User: The target is a DUF402 domain-containing protein from Eubacteriales: MSKPILYRKRLIPAECILLKNDEILHAEEHLIVTRWNTIRPKKELSHGLSAFFLDKGIKISKFYSHTDELICWYCDIITHTFDEKTNTYVMIDLLADVLVYPDGMVKVVDLDELALATEKKLLSEEQLLIALRQLDWLLKTIYSGRFRDLLLYVDRFCPDDRFS
The starting minibinder is: MRYFIEFENYREATPEELIEYRRLRRGLKDKDSEDFLSDEEIERRIAALVEAILARIRAERRRRR

Modelled complex:
Amino acid sequence: MSKPILYRKRLIPAECILLKNDEILHAEEHLIVTRWNTIRPKKELSHGLSAFFLDKGIKISKFYSHTDELICWYCDIITHTFDEKTNTYVMIDLLADVLVYPDGMVKVVDLDELALATEKKLLSEEQLLIALRQLDWLLKTIYSGRFRDLLLYVDRFCPDDRFS
Amino acid sequence: MRYFIEFENYREATPEELIEYRRLRRGLKDKDSEDFLSDEEIERRIAALVEAILARIRAERRRRR
């Protein structure tokens, strides 16, 4: 099977971009794993790995600094579309994010933006419900200690780096 | 330095203000951003935008009293 084409779509502001710096390490029906560098230089973030858990509606990215130090696991809530004829995924960002730090701290961010976007009709009720259900699943996974199991599963597809 | 508008004030921000706020915050944390502004400059612009939003909200609250 050829490697799919990956786009990222954001709702606010609206945009859809090709993930041109994502090197696909693994692609299957429910999981896509990539390796990447930032497109432009950033203060802290340099490179990382991403796992798109398509059946769970989350993307987990392991963020590294310019000195190869782990910053965090950055979790996005997503939906996707797939066009079989073009072998193309569009990953749709649903605003809510969860940051998991190496010291165990967990931050949920942008819930206020999710609420306001819904109130101003920039996000549909259906999209809100999807985001809340997937966020609930992710947080329960983190709090129960099963988050490590997700990370360990991805390790098998990262021959040169650990995802966990 | 604060990059967030507090919840009570966030609800009074306009859609245009929130779109610009999100655009700037995206530039700090987005691995796929092609924005050439430095992170320091983006941070300064976020702070300035937040201050402007708060000033507008305070002015409108005075008019409603």
């Amino acid at each position: 099977m050829s490697k799919p084409i990956l786009y990222r779509k954001r709702l606010i502001p609206a945009e859809c971009i090709l993930l041109k710096n994502d090197e696909i390490l693994h692609a299957e029906e429910h999981l896509i794993v990539t390796r990447w560098n930032t497109i432009r230089p950033k203060k802290e973030l340099s490179h990382g790995l991403s796992a798109f858990f398509l059946d769970k509606g989350i993307k987990i990215s392991k963020f590294y600094s310019h000195t190869d130090e782990l910053i965090c696991w950055y979790c996005d809530i997503i939906t996707h579309t797939f066009d079989e004829k073009t072998n193309t995924y569009v990953m749709i960002d649903l605003l809510a994010d969860v940051l998991v730090y190496p010291d165990g701290m967990v931050k949920v961010v942008d819930l206020d933006e999710l609420a306001l976007a819904t109130e101003k009709k920039l996000l549909s009720e259906e999209q809100l419900l999807i985001a809340l259900r997937q966020l609930d699943w992710l947080l329960k996974t983190i709090y129960s200690g099963r988050f490590r199991d997700l990370l360990l599963y991805v390790d098998r597809f990262c021959p040169d780096d650990r995802f966990s | 330095m604060r990059y967030f508008i507090e919840f009570e004030n966030y609800r009074e921000a306009t859609p245009e203000e929130l779109i610009e706020y999100r655009r700037l915050r995206r530039g700090l944390k987005d691995k796929d951003s092609e924005d050439f502004l430095s992170d320091e400059e983006i941070e300064r612009r976020i702070a300035a935008l937040v201050e402007a939003i708060l000033a507008r909200i305070r002015a409108e609250r005075r008019r409603r009293r």
Where does it sit?

Expert: Its first helix lies along the target's I12, P13 and L116, offering positive charges to acidic D110 and E113. The following loop reaches the target's R8, R10, W36 and I39. All structures and binding outcomes here are computed, not measured.

User: Does F7L+R23Y+L37M hurt or help binding?

Expert: Neither, by prediction, so the starting design remains the current lead. Y23 rests against the target's P13, which arginine only grazed, while L7 and M37 make no lasting contact.

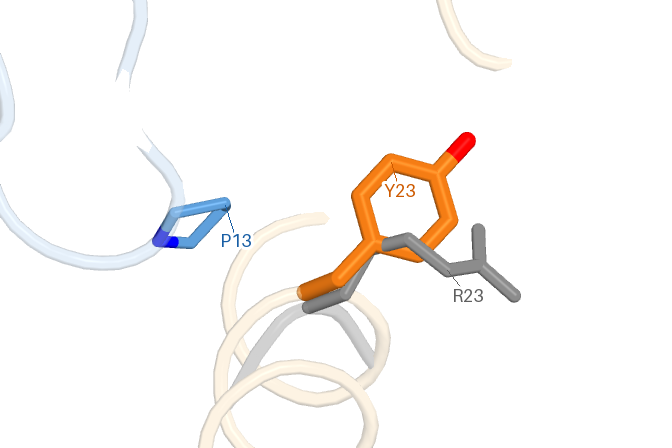
R23Y beside the target's P13, with the old side chain gray, the new one orange and target residues blue. Here and below, any dashes link polar atoms that lie close in one sampled model; only those that persist from model to model count as bonds in the text.

User: Is I5L+K31T beneficial, detrimental or neutral?

Expert: Detrimental in the model, which finds no reliable placement. I5 was peripheral, whereas K31 paired with the target's D22 and lay against W36 and T38. Short, uncharged threonine may serve that spot poorly.

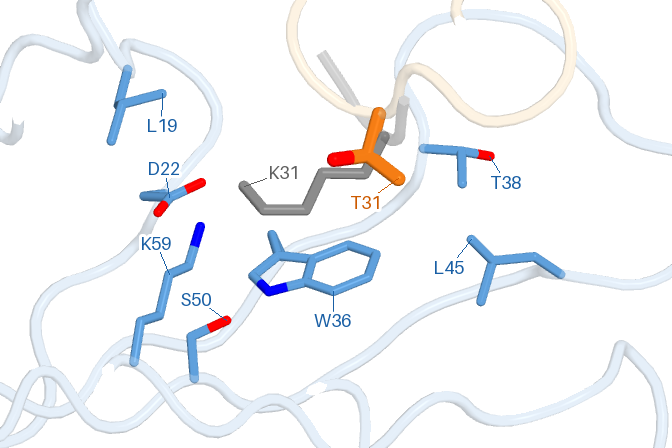
K31T near the target's D22, W36 and T38.

User: Would I5R+F7A+Y21N bind weaker or stronger?

Expert: Much weaker is the prediction, with no dependable pose. The original residues made little contact, Y21 just brushing the target's E113, so contacts don't explain the drop.

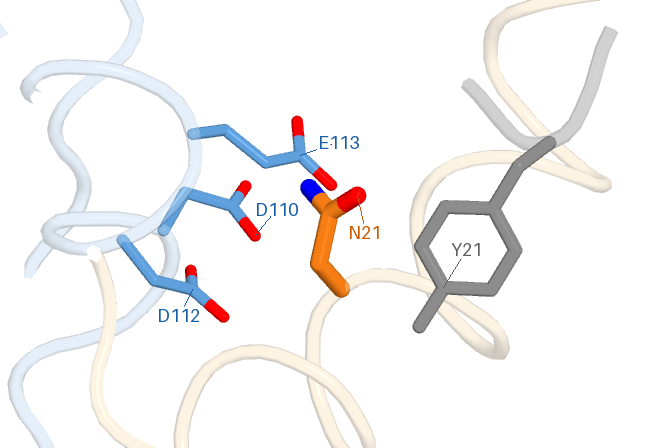
Y21N, overlaid on the earlier pose, near the target's D110, D112 and E113.

User: Does Y10V+K29R+D39E give better affinity?

Expert: Yes, better predicted affinity, and this mutant becomes the current lead. K29 only skimmed the target's L45, but R29 forms salt bridges with D97 and D110 and hydrogen-bonds to Y74. Arginine's broad charged tip plausibly suits that acidic pair. V10 adds contact with the target's D112, while E39 gives up a salt bridge to K42.

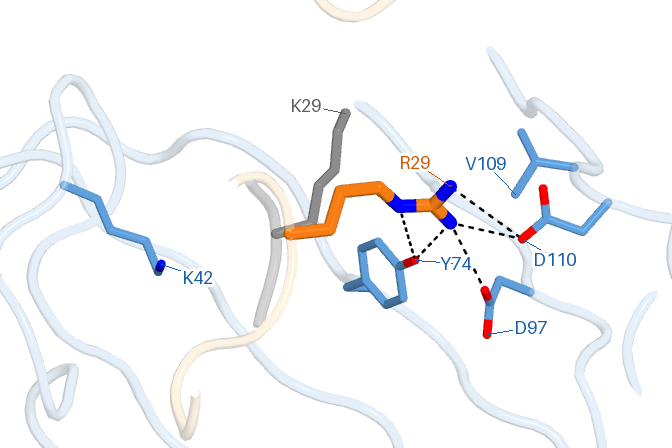
K29R with the target's Y74, D97 and D110.

User: Does V10Y+Y21N help or hurt?

Expert: It is predicted to hurt badly, leaving no trustworthy pose. V10 sat against the target's D112, E113 and L116, and Y21 against E113. The starting design accommodated Y10, so suspicion falls on N21.

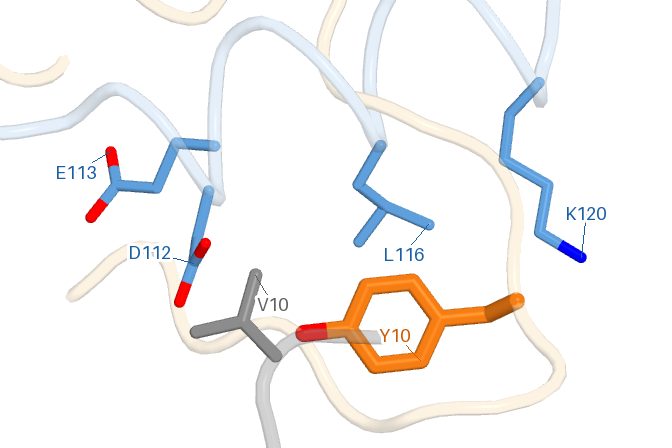
V10Y, overlaid on the earlier pose, near the target's D112, E113 and L116.

User: Which label fits K31H+F36W+E39R?

Expert: Strongly detrimental, as modelled, and the placement is uncertain. H31 removes the lysine that paired with the target's D22, W36 enlarges a binder ring lying on the target's R40, and R39 may be repelled by the target's K43.

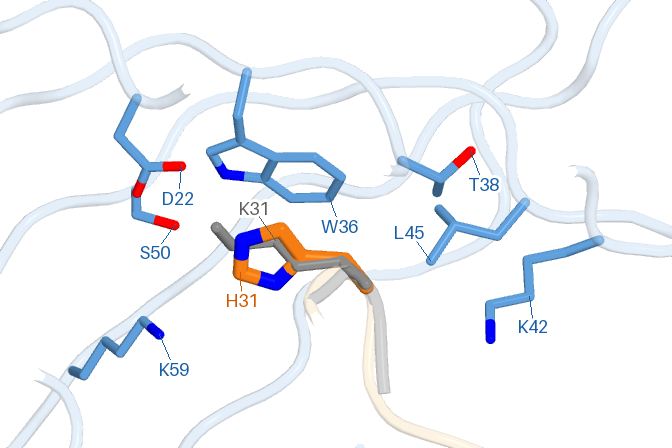
K31H near the target's D22, W36 and K59.

User: Is P15V+R25K+E39H a weaker or stronger binder?

Expert: Stronger, the model suggests, making it the current lead. V15 extends proline's contact with the target's K120 to greasy L122. K25 keeps the salt bridges to D110 and E113, and H39 trades a hydrogen bond to K43's backbone for added packing on K42. The binder's F4 also settles onto the target's Y74 and L99, and its E6 pairs with K107. No single replacement can be credited.

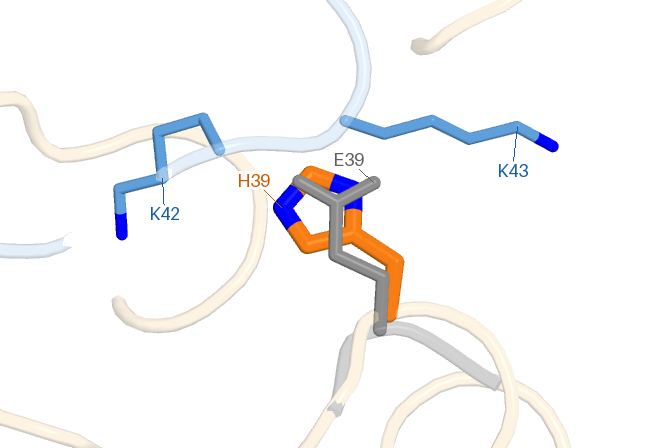
E39H beside the target's K42 and K43.

User: Does Y21N+G27W+R29M improve affinity?

Expert: No, predicted affinity is far poorer. Uncharged M29 loses the salt bridges to the target's D97 and D110, a likely cost. N21 swaps ring packing on E113 for a hydrogen bond, and W27 retains glycine's backbone bond to K42.

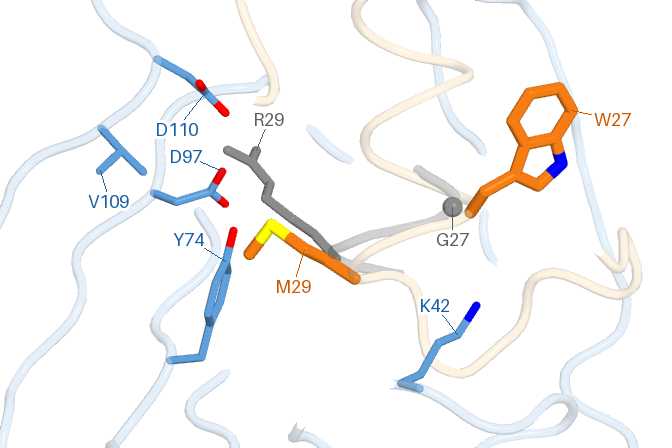
R29M and G27W with the target's K42, D97 and D110.

User: Does A13L+K31P hurt or help?

Expert: It helps in the prediction and becomes the current lead. P31 gives up the salt bridge to the target's D22, but escapes the like-charged K59 and nestles against W36, L45 and F63, keeping the backbone bond to I39. This pocket apparently welcomes a compact nonpolar ring. L13, like alanine, hardly reaches the target.

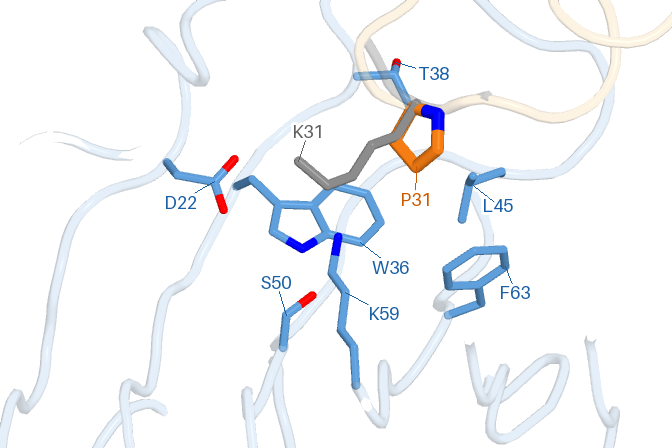
K31P among the target's W36, L45 and F63.

User: How would you label F4I+K25R+L28F?

Expert: Detrimental, by prediction. I4 loses phenylalanine's hold on the target's Y74 and L99, perhaps for want of a flat ring. R25 preserves both salt bridges, and position 28 stays marginal.

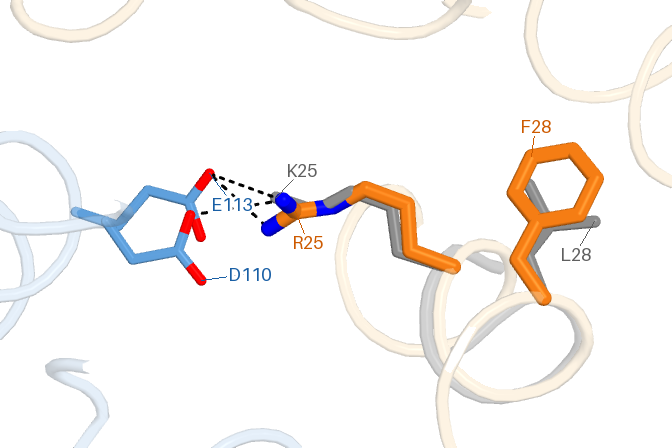
K25R and L28F, shown with the target's D110 and E113.

User: Would E6Q+K25F+E34Q bind weaker or stronger?

Expert: Far weaker, the model expects. Each replacement removes a paired charge: Q6 loses the target's K107, F25 loses D110 and E113, and Q34 loses K20 while still touching I39. Their separate costs are unknown.

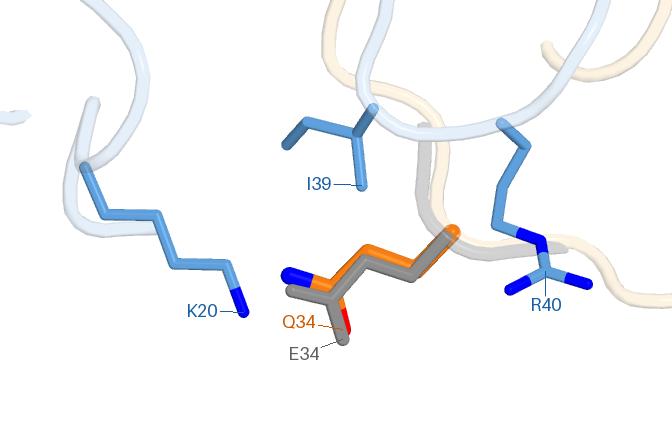
E34Q near the target's K20, I39 and R40.

User: Is affinity better with V15D+R23A+E34D?

Expert: No, computed affinity is poorer, despite new salt bridges from D15 to the target's K120 and from D34 to R40. A23 still touches P13, but D15 loses L122, and the binder's R26 loses its bonds to the backbone of I12 and P13. Exposed charge pairs may not repay those losses.

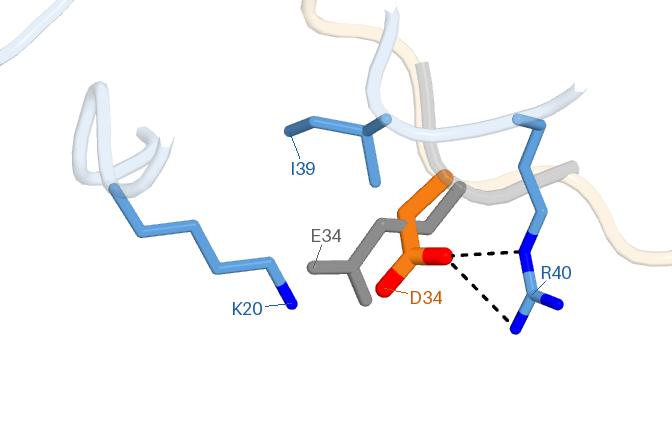
E34D near the target's K20, I39 and R40.

User: Does R26V+L28Y help or hurt?

Expert: It is predicted to hurt. R26, though close to the target's positive R10, paired with E15 and hydrogen-bonded to the backbone of I12 and P13. Short, nonpolar valine keeps only the packing on R10, which probably explains the decline. Y28 stays on the fringe.

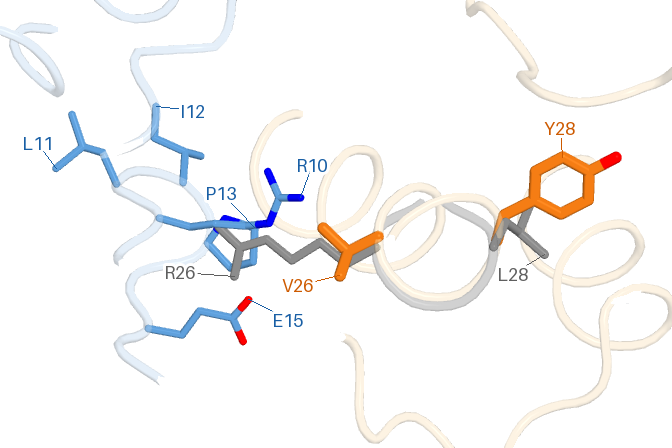
R26V with the target's R10, I12, P13 and E15.

User: Is L18M+Y21K beneficial, detrimental or neutral?

Expert: Detrimental in the model. M18 gains the target's I12 but loses A117, and K21 adds a salt bridge to E113. Meanwhile the binder's F4 slips off L99 and its V10 off D112 and E113, so the new charge pair may come at the expense of fit.

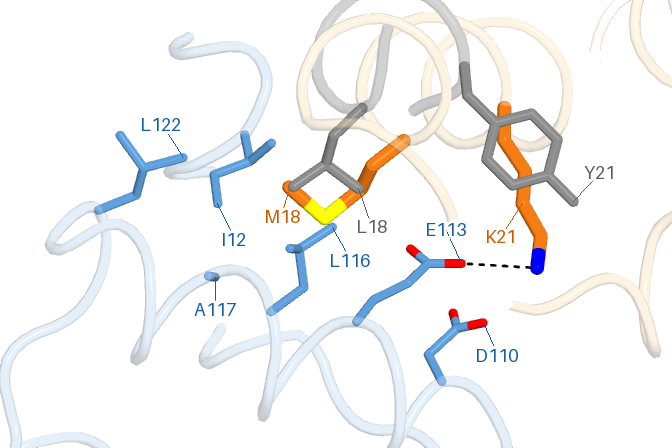
L18M and Y21K near the target's I12, E113 and A117.

User: Would F4S+P31L+D32H be weaker or stronger?

Expert: Weaker, by prediction. S4 leaves the target's Y74 and L99, and H32 loses the salt bridge to R8. L31 keeps W36 but misses L45 and F63, suggesting that shape matters there as well as greasiness.

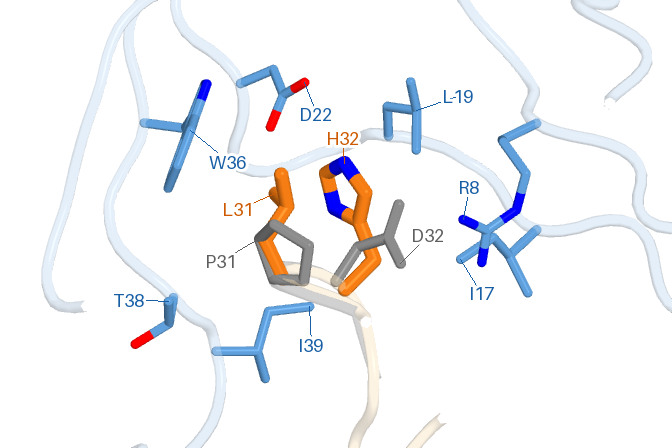
P31L and D32H near the target's R8, I17 and W36.

User: Does R22L+D35Q give better affinity?

Expert: No, much poorer predicted affinity. L22 still touches the target's I12, but loses arginine's hydrogen bond to that backbone, its contact with L95 and its salt bridge to E113. Position 35 hardly meets the target either way, so R22 is the likelier loss.

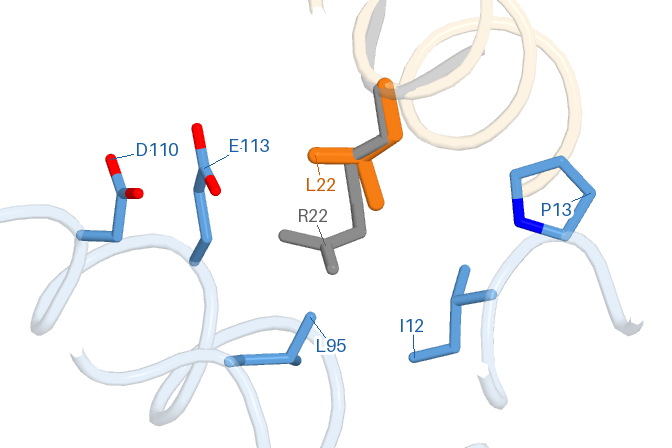
R22L with the target's I12, L95 and E113.

User: Which design is best overall?

Expert: The current lead, carrying Y10V+A13L+P15V+R25K+K29R+K31P+D39H. It has a confident modelled interface and is predicted to bind far better than the start: MRYFIEFENVRELTVEELIEYRRLKRGLRDPDSEDFLSHEEIERRIAALVEAILARIRAERRRRR

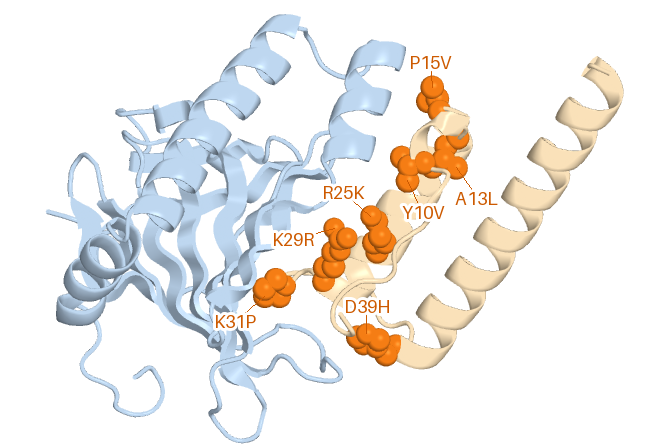
The final complex, target pale blue and binder pale orange, with side chains that differ from the start as orange spheres.

User: What does this target want from a binder?

Expert: The predictions favor long positive side chains on the first helix: R22, K25 and R29 facing the target's D110 and E113, and R26 reaching E15 and the nearby backbone. They favor acids at binder positions 6, 30, 32 and 34, opposite the target's K107, R10, R8 and K20. Nonpolar packing comes from the binder's F4 on Y74 and L99, V15 on L122, L18 on L116, and P31 among W36, L45 and F63.

They disfavor removing those charges, trading snug packing for extra salt bridges, or replacing Y21, particularly with asparagine. Every mutant combines replacements, so these preferences for individual positions remain inferences.